A short helix and the loop before it, built largely from nonpolar residues with an arginine among them, offer a binder few side chains with which to form hydrogen bonds or ion pairs. This was the site that an 82-residue minibinder faced on a methylase from Propionibacterium. All structures and changes in binding described here were predicted by computation, and none was measured at the bench.

Target sequence: MADQHPFARHWNHNSHYYPRIAELLDGHRVVLDVGCGEGTLARYLATGDTVPVGERRDGLKQPQPAPESFDDKDLRHEVVGIDADAKVLAPEAPGVHFMLADAQQLPFPDASFDAVVSVGVLHHLNEDLGLVEMRRVLRPGGRLVVIDTARSPVPFGPLEIRDMAANLVLGLGKTRWRPDTLTAEPDLNWTQSRELIEGNLPGAHWWRVPLWRWVAVWDAPAARRA

Starting binder sequence: GDDASGRTFAQRFAAALLAVAGDEDDVDGDFDLNDASDEELEELLRYLIEQQPKYAGDLIKQVALKLMIVQVRELLARRARR

Co-folded model of the target and the binder:
């Protein structure tokens, strides 16, 4: 009943998509989470942990401890999480390494990661610079997944109404959760967001999803054979 | 007005409203209801009501249709008070 969605107790428009992100990244071992915040997605990808660090802060909230029987062979991914805001950066957790970094100048060599994911972060950046860096650190044959918002047209277009309906329906029976993170309105509308992705990531698949989001998936070209 | 396929404003608007994410990503979602004439709004209202039985098994589309019907009725009522 209450366990239909892994984040039913910590639900928002981003965490709604975390299980889908896990599906999209299946088979990609080493993952970079760009703009990881308190690390909720990163921990979910690594171990399936769904409890946000921020929820436990009202008596000085504590990170959820790893299970005592846990070991490295239970990891779904090894995740490096970066964020520019030291105030939100989570402590270390099993299979996750967090660090302070600027997404527009990532402190990693070329081709370091099997996959890169960014949720709700790209519109905070210079989008072209962010995408150039995410692409650079991705290995040949690797996967980039971006989920973000766009500036909605004024007002009441058909897809905005659909998203209102989706918010009501998908939110039924869920406990809403808001992380303590920086917010900003996106500058790009939906068409501009698609053009940005297609221009920077030739061959990417871009589509709108409910809850005022779009998703982009890009598979980097495989290495050439000599 | 109608497009080259003969679809009305109401048909194009409803198609966008009822599009499935990911499978219909070429659907133009840039309609603004306030740009429609009273006649187009009346046609849209009738069309949305006609569509409701087709989506009995799709709760998001049912709610989207209900929200849109209410909004069209409110806009028509507001225009009628001029």
């Amino acid at each position: 009943m209450a366990d239909q969605h892994p984040f039913a107790r910590h639900w928002n428009h981003n965490s709604h998509y975390y299980p889908r992100i896990a599906e999209l990244l299946d088979g990609h071992r080493v993952v970079l989470d760009v703009g990881c915040g308190e690390g909720t997605l990163a921990r979910y990808l690594a171990t399936g942990d769904t409890v946000p660090v921020g929820e436990r802060r009202d008596g000085l909230k504590q990170p959820q401890p790893a299970p005592e029987s846990f070991d490295d062979k239970d990891l779904r991914h090894e995740v490096v999480g970066i964020d520019a805001d030291a105030k939100v950066l989570a402590p270390e957790a099993p299979g996750v390494h967090f660090m302070l970094a600027d997404a527009q100048q990532l402190p990693f060599p070329d081709a370091s990661f099997d996959a890169v994911v960014s949720v709700g972060v790209l519109h905070h950046l210079n989008e072209d610079l962010g995408l150039v860096e995410m692409r650079r650190v991705l290995r040949p044959g690797g996967r980039l997944v971006v989920i973000d918002t766009a500036r909605s047209p004024v007002p009441f277009g058909p897809l905005e109404i659909r998203d209102m309906a989706a918010n009501l329906v998908l939110g039924l029976g869920k406990t809403r959760w808001r992380p303590d993170t920086l917010t900003a309105e996106p500058d790009l509308n939906w068409t501009q967001s698609r053009e940005l992705i297609e221009g920077n990531l030739p061959g990417a698949h871009w589509w709108r999803v409910p809850l005022w989001r779009w998703v982009a998936v890009w598979d980097a070209p495989a290495a050439r054979r000599a | 007005g109608d497009d080259a396929s003969g679809r009305t404003f109401a048909q194009r608007f409803a198609a966008a409203l009822l599009a499935v994410a990911g499978d219909e990503d070429d659907v133009d979602g840039d309609f603004d209801l306030n740009d429609a004439s009273d006649e187009e709004l009346e046609e849209l209202l009738r069309y949305l009501i006609e569509q409701q039985p087709k989506y009995a098994g799709d709760l998001i589309k049912q709610v989207a249709l209900k929200l849109m019907i209410v909004q069209v009725r409110e806009l028509l009522a507001r225009r009628a008070r001029r």

In the starting model, binder F13, A16 and L17 of helix 1 and F31 of the following loop gathered around target P158. From helix 3, binder L59, I60, V63, L67 and M68 lay along the target helix between I161 and L170, while Q71 met target F156. Binder D26 formed a salt bridge with target R194. All mutations were in the binder, and residue numbers above 82 always belong to the target. Each variant was built on and compared with the reference, meaning the best design up to that point.

The combination of A19G, F31M and I60L was favored by the calculation and became the reference. L60 kept target A165, A166 and V169 but gave up L170, M31 took over the ring's contact with P158, and G19 lost a faint touch on R162. Elsewhere, binder F13 reached G157 and binder D28 formed a hydrogen bond with T191. No single mutation could be credited.

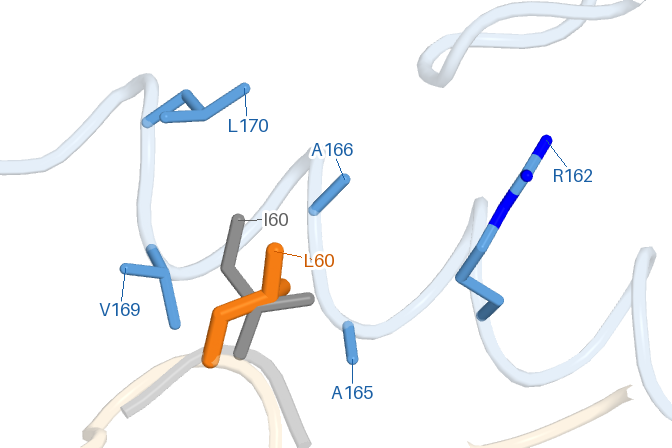
I60L near target R162, A165, A166, V169 and L170, with the old side chain in gray, the new one in orange and target residues in blue. The close-ups each come from a single predicted structure, whose polar contacts are dashed; only those that persist from model to model count as bonds in the text.

L17I, D25F and M68Q together were strongly disfavored. Isoleucine at 17 held target P158 but lost I161, against which Q68 now placed a polar amide. In the loop, F25 met L159 where the aspartate had grazed R194. Poorer nonpolar cover of I161 was a plausible cause.

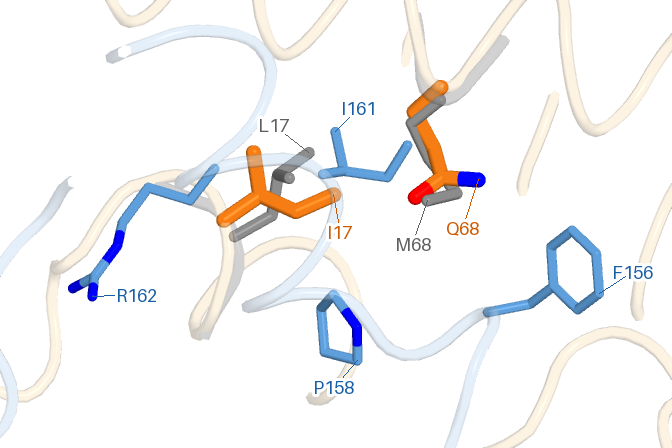
L17I and M68Q with target F156, P158, I161 and R162.

G19A, D32N and L60M gave a variant that the calculation favored, and it replaced the reference. The longer, unbranched M60 retained target A165, A166 and V169 and added R162. Binder V20 settled against P158, L159 and R162, although the D28 hydrogen bond disappeared. The restored A19 made no lasting contact, and N32 lay against V154 as the aspartate had. The broader packing around R162 may have accounted for the gain.

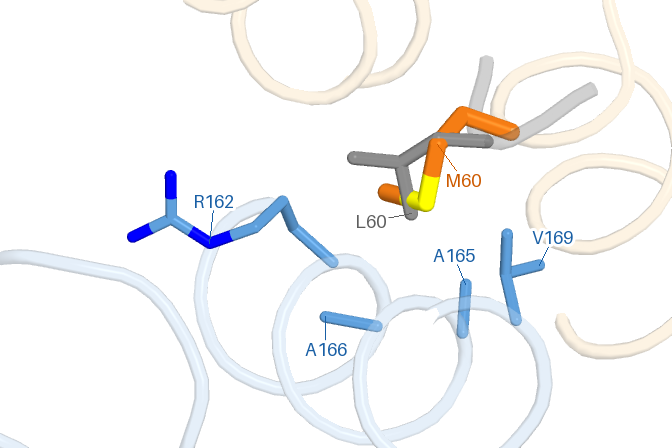
L60M beside target R162, A165, A166 and V169.

With M60D and A64V, the design was strongly disfavored. It could not be placed on the target with confidence, so its contacts were unknown. The aspartate would have brought a charge to the nonpolar surface that M60 covered, and valine added bulk where A64 had only brushed target I161 and A165.

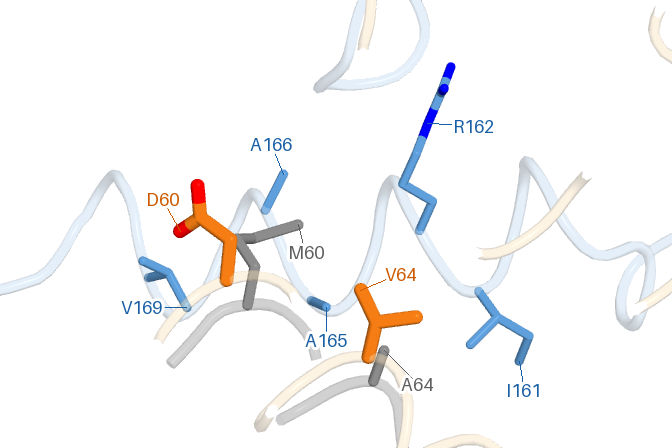
M60D and A64V with target I161, R162, A165, A166 and V169.

F13I, L17Y and A21E were strongly disfavored as a set. I13 kept target P158 but not G157, Y17 retained the leucine's partners, and E21 found no stable partner. The binder shifted, taking V20 off P158, L159 and R162. New hydrogen bonds from its loop, at G29 to R208 and at D30 to the W190 backbone, apparently did not compensate.

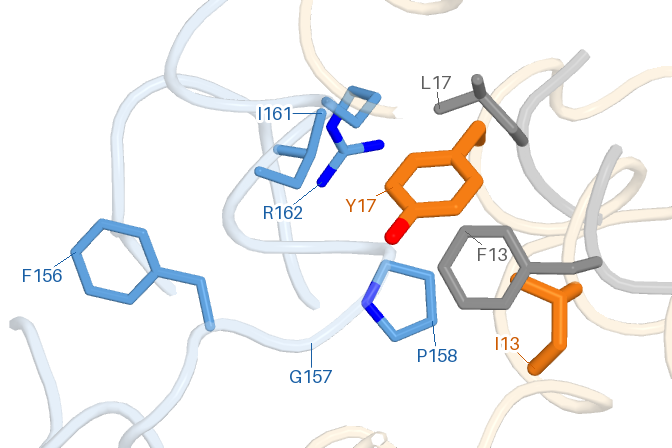
L17Y and F13I near target F156, G157, P158, I161 and R162.

The variant carrying F13G, V20W and L67W was disfavored by the calculation. L67 had touched target I161, M164, A165 and L168, whereas the larger W67 reached only M164. G13 scarcely met P158, and W20 lay against R162, A166 and P210 in a shifted pose that cost binder M60 its contact with R162. Despite new backbone hydrogen bonds from binder A19 and G29, the redistributed bulk seemed to fit less well.

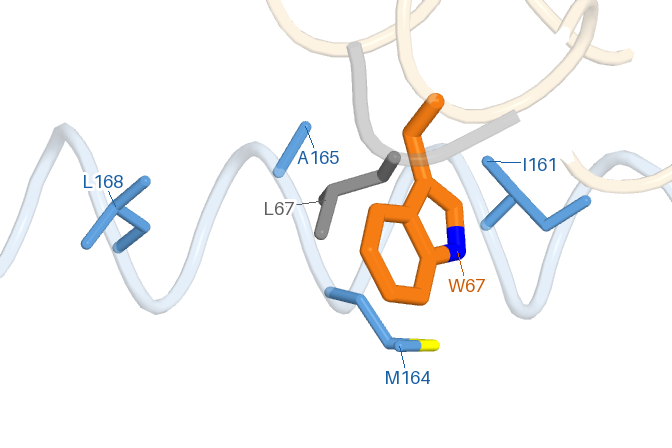
L67W with target I161, M164, A165 and L168.

S5Q with Q71Y left the prediction essentially unchanged, and the reference was retained. Position 5 had no persistent target contact with either side chain. Tyrosine at 71 rested on target F156, as glutamine had, so the ring brought no new partner in this setting.

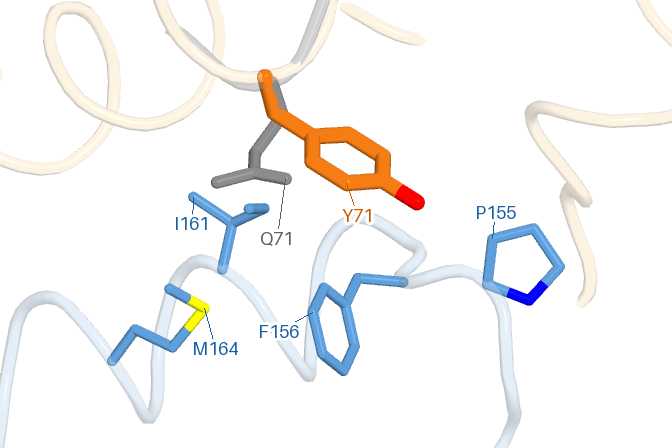
Q71Y near target P155, F156, I161 and M164.

When L33N and L59F were introduced, the calculation strongly disfavored the result, and no reliable pose emerged. In the reference, loop residue L33 had only skimmed target F156, and L59 had rested on V169. A polar group in the loop or a rigid ring on helix 3 might have disturbed the binder's own packing, but the contacts did not settle this.

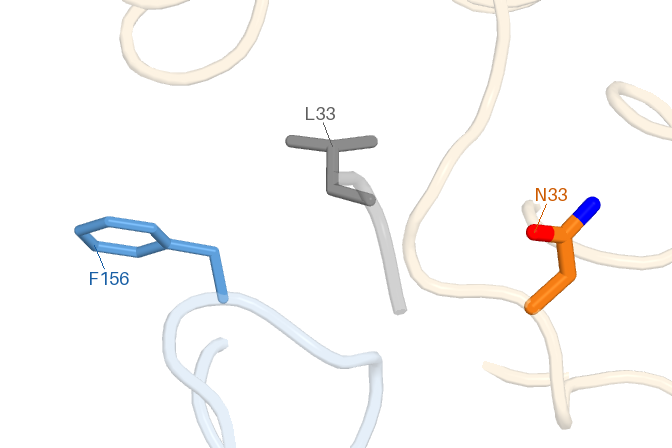
L33N beside target F156, with the variant superimposed on the reference pose.

L33D, N34H and V63F were also strongly disfavored, again without a dependable model of the complex. V63 had fitted against target A165, L168 and V169, where a phenyl ring may have been too large. L33 and N34 had made only glancing contact with F156 and P155, respectively. Both variants with a polar residue at 33 lost a defined pose, though each also enlarged a helix 3 side chain.

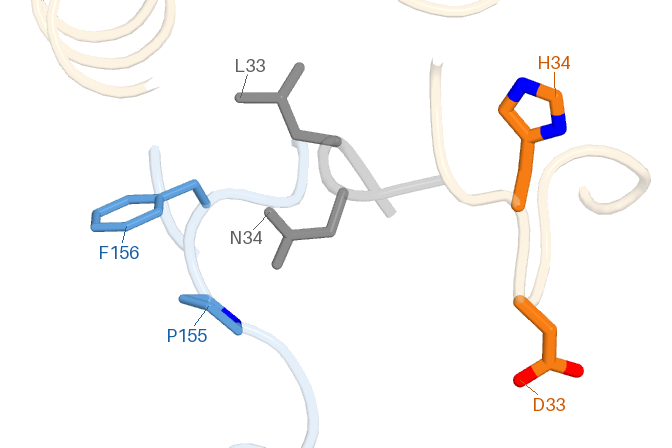
L33D and N34H near target P155 and F156, with the variant superimposed on the reference pose.

M60Q, K66R and L67I produced a strongly disfavored design. Q60 kept only target V169, losing R162, A165 and A166, and the β-branched I67 no longer reached L168. Position 66 stayed out of steady contact. Although binder M31 gained P158, thinner coverage of the target helix probably outweighed it.

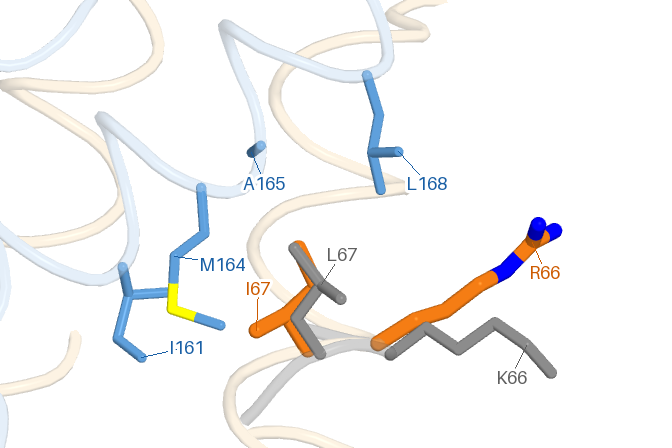
L67I and K66R with target I161, M164, A165 and L168.

For L59M, A64V and Q71L, the calculation came out strongly against the variant. Yet M59 kept target V169 and added L172, V64 pressed on A165, and L71 remained on F156. These contacts did not explain the result. A64V had now appeared in two strongly disfavored variants, hinting at little spare room at that position.

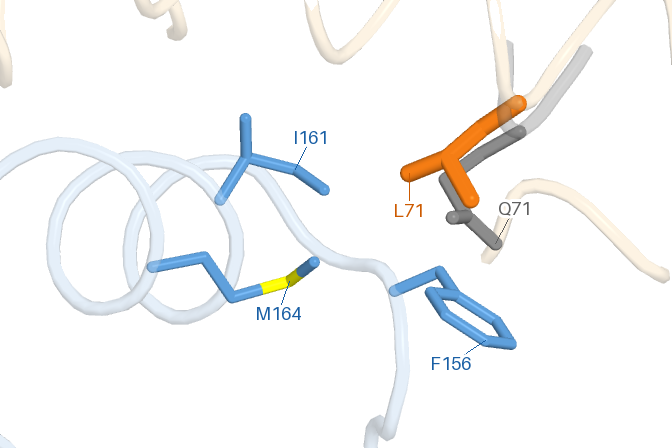
Q71L near target F156, I161 and M164.

The pair A16N and L17F was strongly disfavored. N16 set a polar amide against target P158, and F17 exchanged I161 for R162. The binder moved and V20 lost its contacts, while binder L33, N34 and M60 picked up F156, P155 and L170, respectively. Larger side chains may have prevented helix 1 from seating closely over P158.

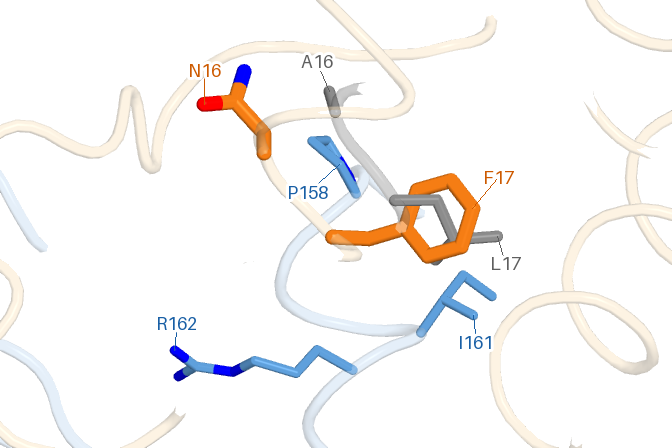
L17F and A16N with target P158, I161 and R162.

A16I, V20Q and D23W were, in combination, strongly disfavored by the calculation. W23 reached a separate patch, made of the target's Y17, R20, L24, W207, V209 and V215, with a backbone hydrogen bond to W207, and binder I16 added L159. However, binder Q20 lost the valine's hold on P158, L159 and R162, and M60 slipped off R162. The new patch appeared not to make up for losses at the central site.

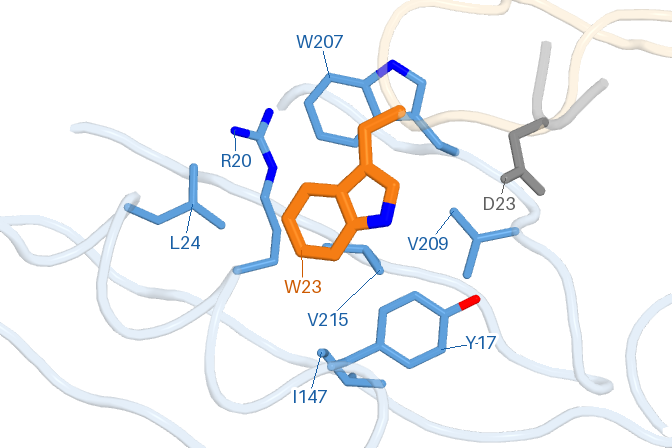
D23W among target Y17, R20, L24, W207, V209 and V215, with the reference binder superimposed on the variant's pose.

M31F with Q71Y was favored, and both mutations were carried into a new reference. The restored F31 sat against target P158, which methionine had only grazed. Y71 lay on P155 and F156 and formed a hydrogen bond with the F156 backbone. Binder L33 and N34 also closed on P155, while N32 left V154. Because Q71Y had been neutral alongside S5Q, the gain may have come from F31 or from the two rings acting together.

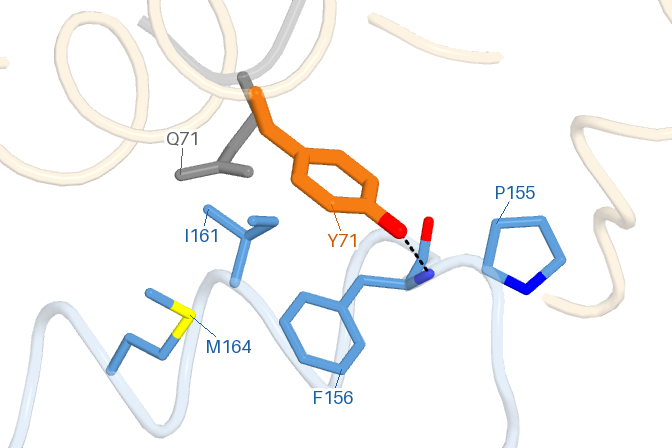
Q71Y with target P155, F156, I161 and M164.

Against this reference, V20I, N32R and L59Q were disfavored. I20 retained target L159 and R162 but lost P158, as did binder A16. R32 had no stable partner, and Q59 offered a polar group to V169. Looser enclosure of the proline or the mismatch at V169 could have been responsible.

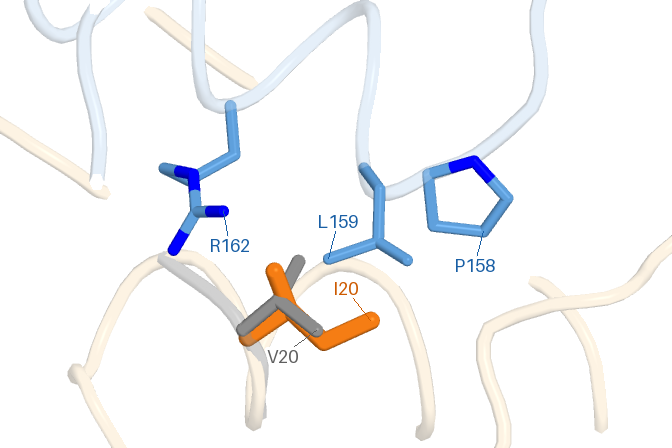
V20I beside target P158, L159 and R162.

Introducing F13M, L67F and M68Y made the design strongly disfavored. On helix 3, F67 added target I161 and Y68 added P158, but the pose shifted and helix 1 lost ground. M13 made no lasting contact, binder A16 and V20 left P158, and L17 left I161. The new rings may have displaced helix 1, or the loss of F13 may have loosened it.

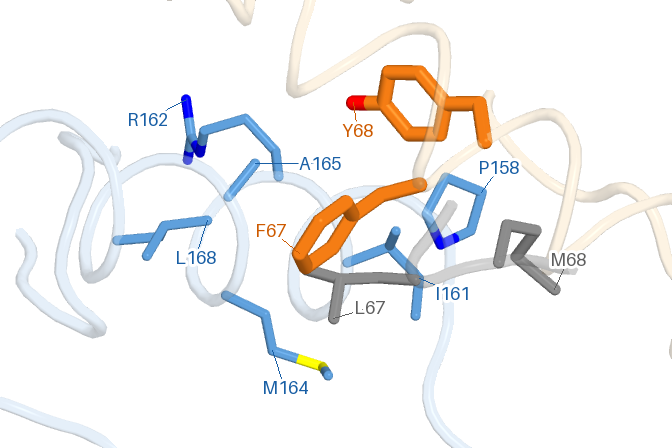
L67F and M68Y with target P158, I161, R162, M164, A165 and L168.

G29I and M68F were strongly disfavored by the calculation. I29 gained target L159 where glycine had just brushed P158, and F68 stayed on I161, so the contacts gave no clear reason. Reduced loop flexibility and the rigidity of a ring in place of methionine were both possible causes.

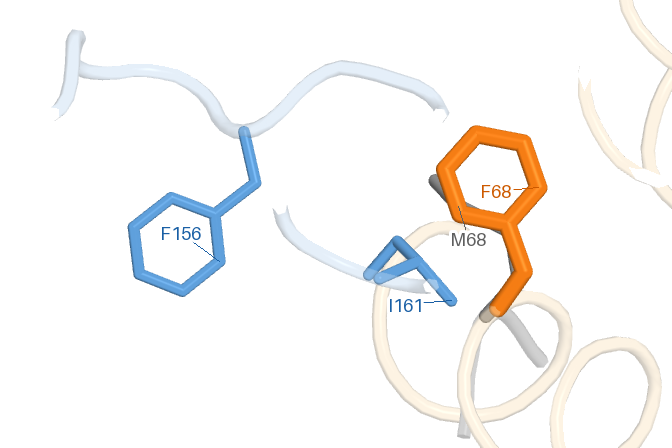
M68F near target F156 and I161.

M60I and Y71Q, which restored the starting residues at both positions, were strongly disfavored. I60 touched target L170 instead of R162, and Q71 kept neither the tyrosine's packing nor its hydrogen bond. The binder shifted and V20 disengaged, although binder E24 formed a salt bridge with R162. This suggested that M60, Y71 or both helped to hold the reference pose.

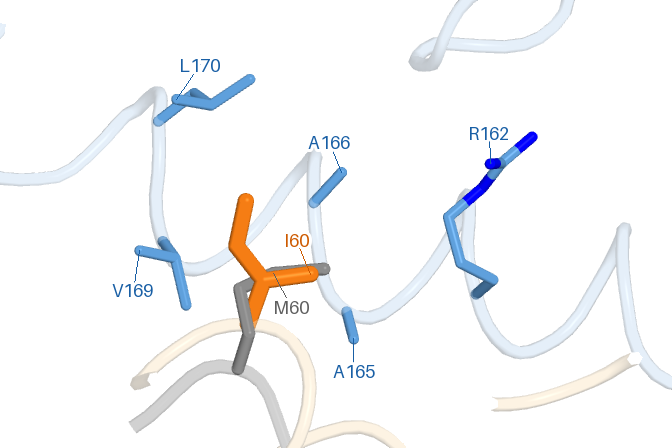
M60I with target R162, A165, A166, V169 and L170.

The best design overall was the reference established by M31F and Q71Y. Since positions 19 and 31 had returned to their original residues, it differed from the start only by D32N, I60M and Q71Y. The calculation strongly favored it over the starting binder, and its interface was predicted with confidence.

Final binder sequence: GDDASGRTFAQRFAAALLAVAGDEDDVDGDFNLNDASDEELEELLRYLIEQQPKYAGDLMKQVALKLMIVYVRELLARRARR

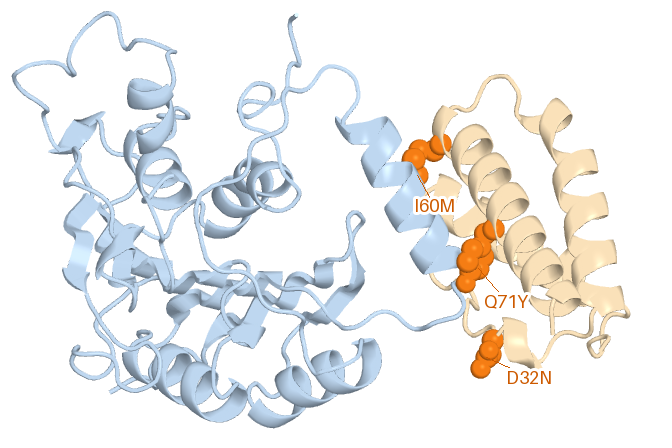
The final complex, with the target in pale blue, the binder in pale orange and side chains that differ from the start as orange spheres.

Mutations were always made in groups, so preferences at single positions remained inferences. The predictions favored a close nonpolar enclosure of target P158, with aromatic rings at binder positions 13 and 31, a small alanine at 16, leucine at 17 and valine at 20. Along the target helix, they favored the nonaromatic, hydrophobic binder residues L59, V63, L67 and M68, with a flexible methionine at 60 spanning target R162 to V169. In the presence of F31, they favored a tyrosine at 71 that covered target P155 and F156 and hydrogen-bonded to the backbone. Disfavored designs carried aromatic rings at 17, 20, 59, 63, 67 or 68, larger residues at 16 or 64, or polar side chains at 20, 33, 59, 60 or 68. Above all, the predictions favored keeping the central packing intact, since new peripheral contacts never rescued a variant in which binder position 20 had left target P158.